Mutating an antibody Fv against antitoxin HigA-2

The target was the bacterial antitoxin HigA-2: MKKTTLRQIEELCLPPRREFAPAEIKRIRTANNLSQAVFARYLCVGASTVQQWEQGHKKPAGAASRLLDVIDRKGLQALT

The starting Fv, numbered sequentially along each chain, was: VH: QVQLQESGPGLVKPSETLSLTCTVSGFSIKFGGWHWVRQAPGKGLEWLGVIYGNGDKDYNTPFTSRLTISVDTSKNQFSLKLSSVTAADTAVYYCAREIITYTDHWGQGTLVTVSS VL: EIVLTQSPDFQSVTPKEKVTITCRASQSVNTNLHWYQQKPDQSPKLLIKHASTLQSGIPSRFSGSGSGTDFTLTINSLEAEDAATYYCQQLASPEVTFGQGTKLEIK

Here is the predicted structure of the unmutated complex.
């Protein structure tokens, strides 16, 4: 299978990567009744990373961005 | 079933404090976000603020000096106090639940009239 | 503050027609844009969440599209019960905002 065909299949099967505003990330965390430290553990990042996301100093990327989308759409239980 | 119900006085005198309570059933208030929204007669929706179960809150900027939103997780209730009211504060007041960054359940609303 | 501007403010429509309502955000809200229907003397009812996801129990004639700053609510084949006021809402910022509303009436 050629690279172009595989990319076409991936585009059909996966939703576009979602971007999150700092306030959205905080709402997802607080609505799930989680501290920044516990939220970071669910996302496999450092607590300072969550703090920087919520302050707008960094943006979620890679796997963390996908995990946030899953939590937001399907709830926290989808990760456990 | 998740249900939200506003309660409180329907009439408030000018310069006094408007006080409302939203009682939540079918869902624990320690999760989600808990919003107050109002609508003056014939006008659009105006967001007042939100509180989360941990006490975190955000207020609409024009209301920051007059508005207090609080949560009582033991009663599964959250409340609104708006001080120094005028006729401009006459509106239907709604409470609403935020889940997954949208508001999916609303109370039926309660009209509060500010009049002498 | 992120301002949401809806268009049109008012539209008189004929049953079975396609209706399009737009919402423009003053700053990007990514896909955090939700649509509500409000009938007279009722509370708002969620129709579309996250720009394009239909809420459970809402007829499939309703759809939403857009991202960033430009969003559209579409009613394919309007029915009489769709006469209402429609609002967009964003929760992408700490201050939540609503559009000014779009009132649909039946001709």
């Amino acid at each position: 299978m050629k690279k172009t065909t595989l990319r076409q299949i991936e585009e059909l099967c996966l939703p576009p990567r979602r971007e999150f505003a700092p306030a959205e990330i905080k709402r997802i965390r607080t609505a799930n009744n989680l501290s920044q430290a516990v939220f970071a553990r669910y996302l496999c990042v450092g607590a300072s990373t969550v703090q920087q996301w919520e302050q707008g100093h960094k943006k979620p990327a890679g796997a963390a961005s996908r995990l946030l989308d899953v939590i937001d759409r399907k709830g926290l239980q989808a990760l456990t | 079933q998740v249900q939200l119900q506003e309660s409180g006085p329907g009439l408030v005198k000018p310069s006094e404090t408007l006080s409302l309570t939203c009682t939540v059933s079918g869902f624990s208030i320690k999760f989600g976000g808990w919003h107050w929204v109002r609508q003056a007669p014939g006008k659009g929706l105006e967001w007042l603020g939100v509180i989360y179960g941990n006490g975190d809150k955000d207020y609409n900027t024009p209301f920051t000096s007059r508005l207090t939103i609080s949560v009582d997780t033991s009663k599964n209730q959250f409340s609104l106090k708006l001080s120094s009211v005028t006729a401009a504060d006459t509106a239907v007041y709604y409470c609403a639940r935020e889940i997954i960054t949208y508001t999916d359940h609303w109370g039926q609303g309660t009209l509060v009239t500010v009049s002498s | 503050e992120i301002v949401l501007t809806q268009s049109p403010d008012f539209q008189s429509v004929t049953p079975k027609e396609k209706v399009t309502i737009t919402c423009r955000a003053s700053q990007s809200v990514n896909t955090n844009l939700h649509w509500y229907q409000q009938k007279p003397d009722q509370s708002p009812k969620l129709l579309i969440k996250h720009a394009s996801t239909l809420q459970s129990g809402i007829p499939s004639r309703f759809s939403g599209s857009g991202s960033g700053t430009d969003f559209t609510l579409t009613i394919n084949s309007l029915e009489a019960e769709d006469a209402a006021t429609y609002y967009c809402q964003q929760l992408a910022s700490p201050e939540v905002t609503f559009g000014q509303g779009t009132k649909l009436e039946i001709k």

All structures and binding effects described here were computed from models of the interface, and none was measured.

1. The mutation VL V96W, in CDR-L3, was computed to be strongly unfavorable. Val96 had only grazed target Arg27, and with tryptophan in its place the complex could not be modelled reliably. The large indole probably had no room beside this arginine, which several VH and VL residues already surrounded. The starting design remained the parent.

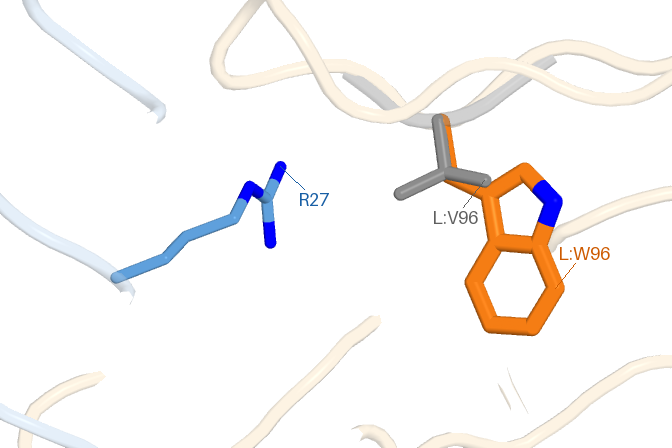
VL V96W laid onto the parent's pose near target Arg27, with the old side chain in gray, the new one in orange and the target in blue. In every panel, a dashed line is a polar contact in that particular model; the text counts only contacts that most of the models share.

2. VH E98D, in CDR-H3, gave a much poorer predicted binder. Glu98 had formed a salt bridge with target Arg27, whereas the mutant had no dependable binding mode. Aspartate kept the charge but was shorter by a methylene group, which suggested that the carboxylate needed the full reach of glutamate. The mutation was dropped.

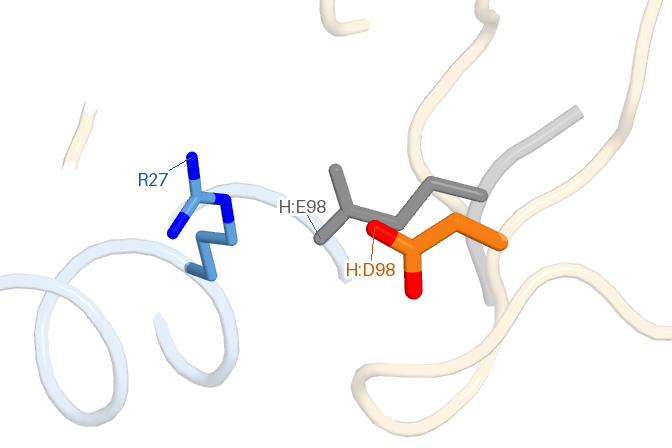
VH E98D with target Arg27.

3. With VL N30Y, in CDR-L1, the modelled interaction got stronger. Asn30 had rested against target Glu19 and hydrogen-bonded to its backbone. Tyrosine gave up that bond but lay against both Glu19 and Ala21 of the target. A broad ring may have suited this loop better than a small amide, although the binder also shifted on the target, so the gain need not have been local. This mutant became the parent.

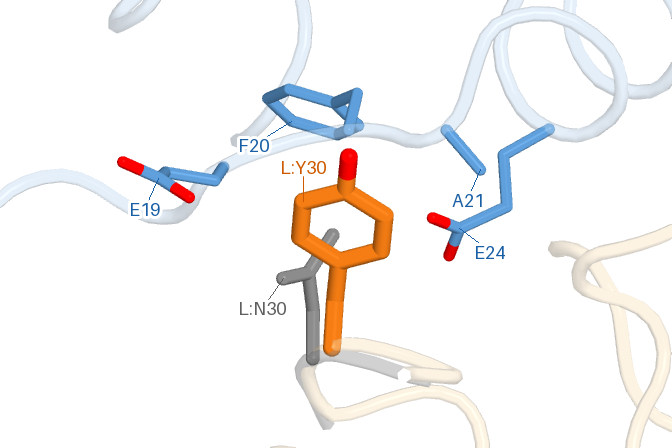
VL N30Y with target Glu19, Phe20, Ala21 and Glu24.

4. VL T31S, in CDR-L1, left predicted binding about the same. Threonine and serine each made only glancing contact with target Arg18, so the deleted methyl group had apparently contributed little. The parent kept Thr31.

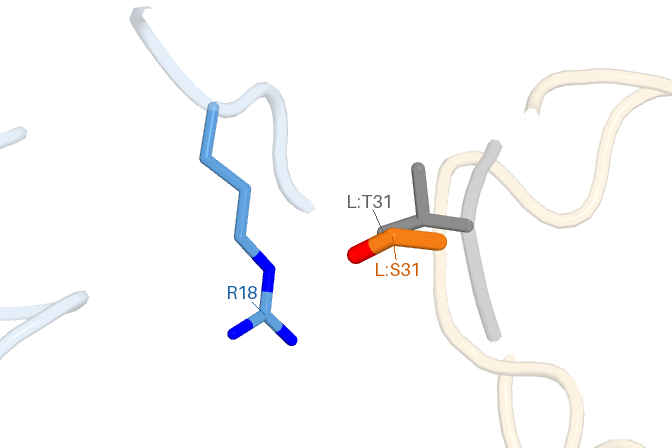
VL T31S with target Arg18.

5. VH D56F, in CDR-H2, came out level with the parent in the prediction. Asp56 had brushed target Lys26 and Thr30. Phenylalanine settled against Lys26, and VL His50 gained a hydrogen bond to target Arg18. The added contacts did not explain the neutral result, though removing a negative charge near a lysine may have offset them. The mutation was not kept.

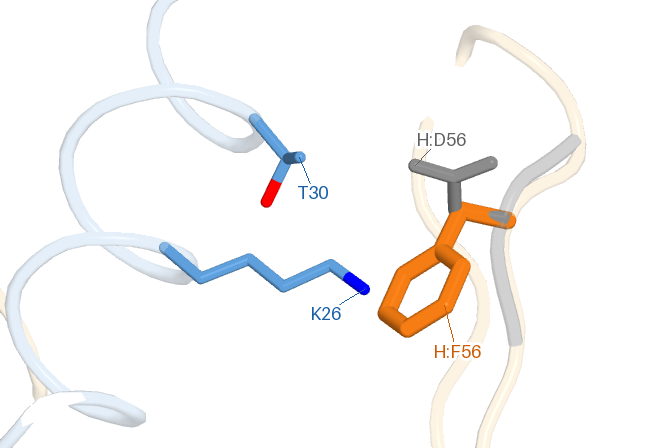
VH D56F with target Lys26 and Thr30.

6. VL V96W, now made in the parent carrying VL Tyr30, again had a strongly negative predicted effect. Valine's light touch on target Arg27 once more gave way to a complex with no reliable structure. The shift that came with Tyr30 had apparently opened no space for tryptophan, and the parent stood.

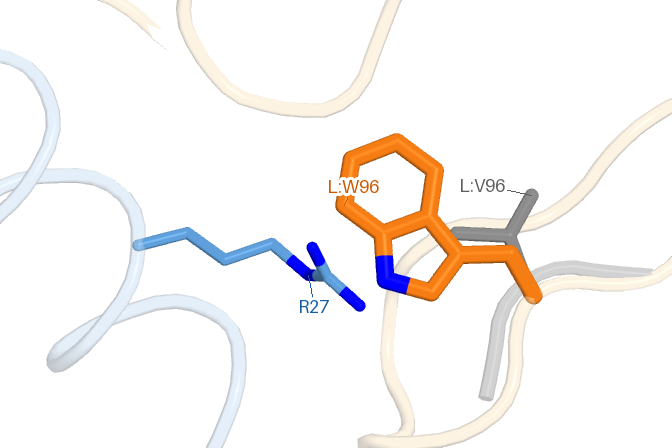
VL V96W laid onto the parent's pose, with target Arg27.

7. The predicted effect of VH I100T, in CDR-H3, was positive. Ile100 had lain against target Asp72 and Arg73, while threonine retained only the contact with Asp72. A small hydroxyl-bearing side chain was plausibly a better neighbor for a carboxylate than a purely hydrophobic one, even though it touched less of the target. The mutation was carried forward with VL N30Y.

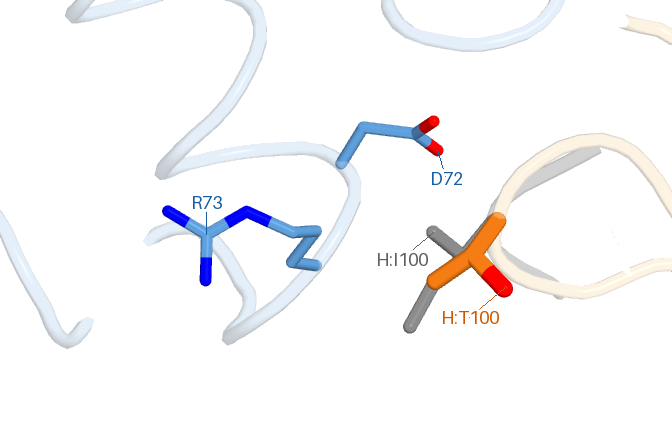
VH I100T with target Asp72 and Arg73.

8. VH N54Q, in CDR-H2, was computed to be roughly neutral. Asn54 had just reached target Asn33, and the longer glutamine made a hydrogen bond to the backbone of target Thr30. That bond may only have repaid the cost of ordering a flexible side chain and stripping water from it. The parent was unchanged.

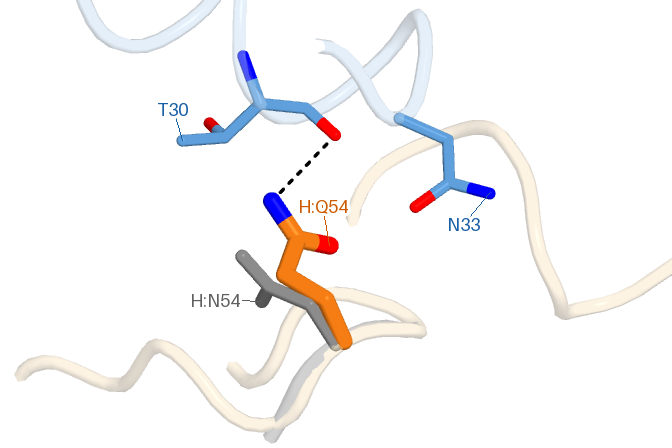
VH N54Q with target Thr30 and Asn33.

9. VL A92R, in CDR-L3, came out far behind in the prediction. Ala92 had sat lightly by target Ala21, Ala23 and Glu24. Arginine pressed against Ala21 and Glu24, formed a salt bridge with Glu24 and hydrogen-bonded to the backbone of target Glu19. VH Thr100 and Thr101 also gained contacts with target Asp72. However, packing was lost between VH Glu98 and target Arg27, VL Tyr30 and target Ala21, and VL Asn32 and target Glu24. The long side chain seemed to make its contacts at its neighbors' expense, and it was discarded.

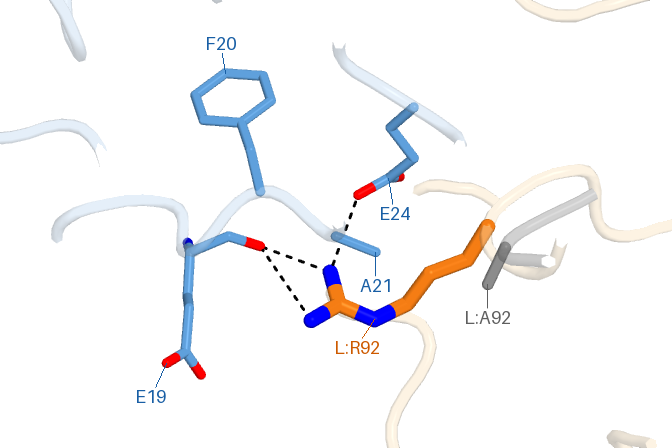
VL A92R with target Glu19, Phe20, Ala21 and Glu24.

10. VL T31I, in CDR-L1, produced a better predicted binder. Thr31 had no consistent contact with the target in this parent, but isoleucine packed against target Arg18. Elsewhere, target Asp72 gained a backbone hydrogen bond with VH Thr100, packing from VH Thr101 and a hydrogen bond with VL His50, while VH Tyr52 lost its packing against target Ala31. Since serine had changed little, the larger nonpolar side chain probably helped by reaching Arg18, and perhaps by settling the Fv against Asp72. This mutant became the new parent.

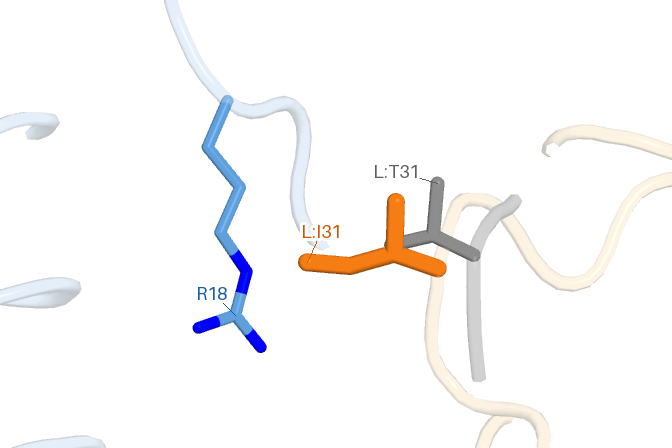
VL T31I with target Arg18.

11. After VL L91V, in CDR-L3, the modelled interaction got much weaker. Leu91 had held target Arg27 through both a backbone hydrogen bond and packing, and the shorter valine kept only the bond. VH Glu98 also lost its packing against Arg27, VH Thr100 a hydrogen bond to target Asp72, and VH Thr101 its packing against target Ile28. New packing by VH Tyr52 and VL His50 did not compensate. Leucine's length appeared to support the fit around the arginine, and Leu91 stayed.

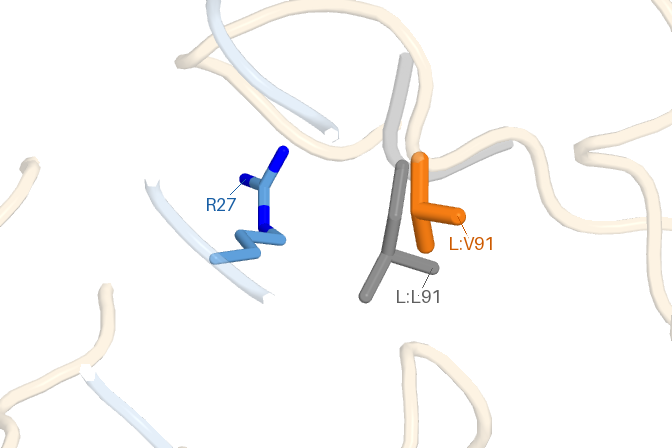
VL L91V with target Arg27.

12. VL S93T, in CDR-L3, made no appreciable difference to predicted binding. Both residues hydrogen-bonded to target Arg27 through the backbone, an interaction that an extra methyl group on the side chain apparently left alone. The parent retained serine.

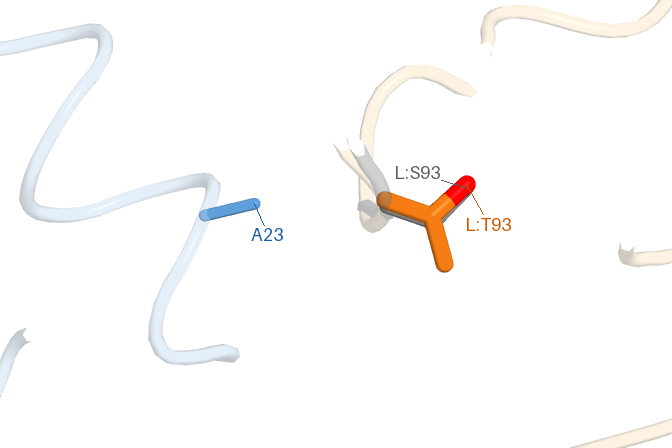
VL S93T with target Ala23.

13. For VH T101F, in CDR-H3, the predicted effect was large and negative. Thr101 had fitted against target Ile28 and Asp72 and hydrogen-bonded to the latter. The mutant could not be placed on the target with confidence. Phenylalanine removed the hydroxyl and added a bulky ring, and either change could have been responsible. The mutation was rejected.

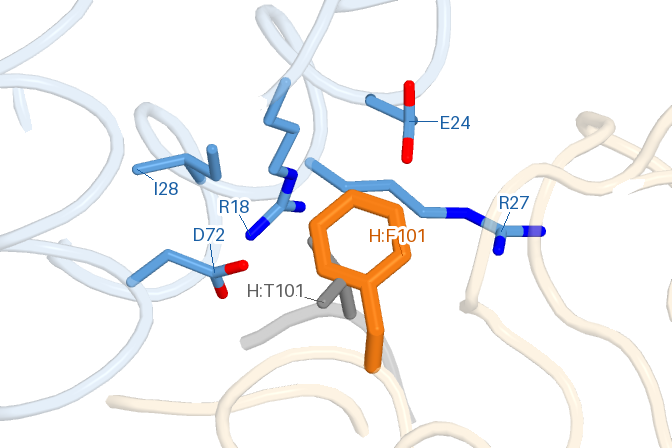
VH T101F with target Arg18, Glu24, Arg27, Ile28 and Asp72.

14. VL L91E, in CDR-L3, was computed to be highly unfavorable. Glutamate preserved leucine's backbone hydrogen bond and packing with target Arg27 and added a salt bridge to it, but also put a negative charge close to target Glu24. VH Glu98 lost its packing against Arg27 and VL Tyr30 against target Phe20, while VH Tyr52 regained target Ala31. Repulsion and the cost of burying a charge probably outweighed the new bridge, and the parent kept leucine.

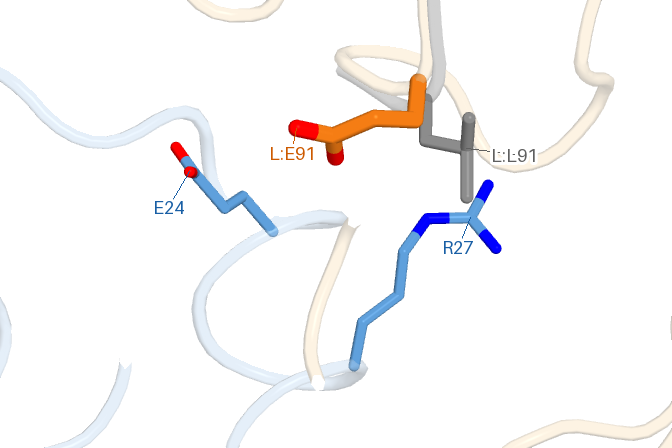
VL L91E with target Glu24 and Arg27.

15. The VH T101W mutant, altered in CDR-H3, was a far poorer predicted binder. Where threonine had engaged target Ile28 and Asp72, tryptophan yielded no trustworthy model of the complex. Together with the phenylalanine result, this pointed to a tight site suited to a small polar residue. Thr101 was retained.

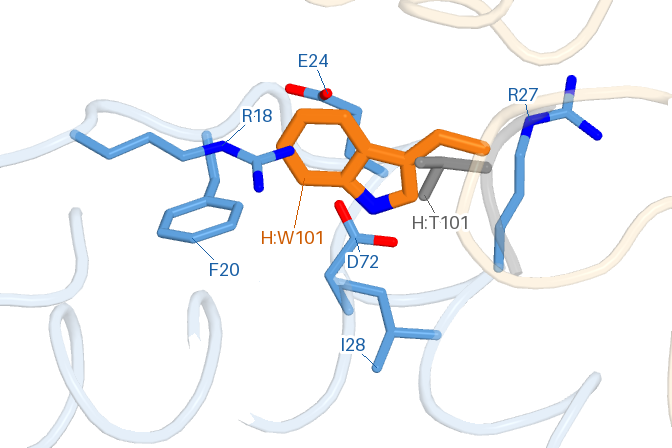
VH T101W laid onto the parent's pose, with target Arg18, Phe20, Glu24, Arg27, Ile28 and Asp72.

16. VL A92M, in CDR-L3, fell far behind the parent in the prediction. Methionine packed against target Ala21 and Glu24, which alanine had only skimmed. VH Tyr52 regained target Ala31, but VH Thr100 lost a hydrogen bond to target Asp72. These changes hardly explained so large a drop. Because charged arginine and neutral methionine had both fared badly, size was the likelier problem. The mutation was not carried forward.

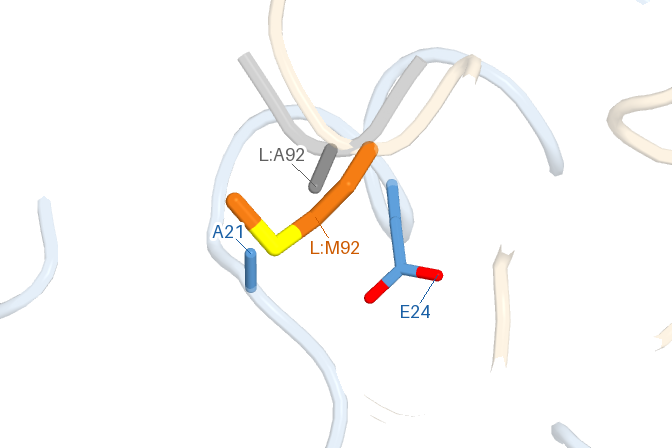
VL A92M with target Ala21 and Glu24.

The best design was mutant 10, which combined VL N30Y, VH I100T and VL T31I. It was a far better predicted binder than the starting Fv, and its interface was modelled with confidence.

Its sequence was: VH: QVQLQESGPGLVKPSETLSLTCTVSGFSIKFGGWHWVRQAPGKGLEWLGVIYGNGDKDYNTPFTSRLTISVDTSKNQFSLKLSSVTAADTAVYYCAREITTYTDHWGQGTLVTVSS VL: EIVLTQSPDFQSVTPKEKVTITCRASQSVYINLHWYQQKPDQSPKLLIKHASTLQSGIPSRFSGSGSGTDFTLTINSLEAEDAATYYCQQLASPEVTFGQGTKLEIK

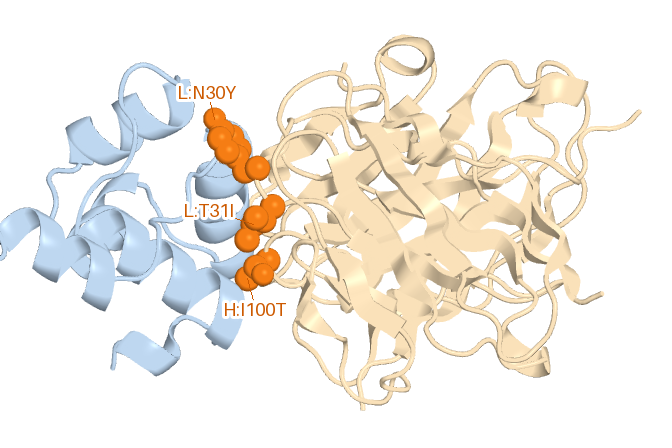
The whole final complex, with the target in pale blue, the binder in pale orange and the side chains that differ from the start as orange spheres.

Taken together, the predictions favored a binder built around target Arg27. That residue received a salt bridge from VH Glu98, a hydrogen bond from VH Tyr52, packing from VL Leu91, and backbone hydrogen bonds from VL Leu91, Ser93 and Pro94. The full length of glutamate was preferred at VH 98, and leucine's length and lack of charge at VL 91. Further contacts, never probed by mutation, joined VH Phe31 and Gly32 to target Ala31 through Asn33, and VL Asn32 to target Glu24.

Around this core, the models favored matching each patch of the target with its own chemistry. The target loop from Arg18 to Ala21 suited an aromatic ring at VL 30 and a branched hydrophobic side chain at VL 31. Target Asp72 suited small hydroxyl-bearing residues at VH 100 and 101, supported by VL His50. The substitutions tried at VH 54, VH 56 and VL 93 made little predicted difference. The predictions argued against bulky side chains at VL 92, VL 96 and VH 101, against shortening VH Glu98 or VL Leu91, and against a negative charge at VL 91 beside target Glu24.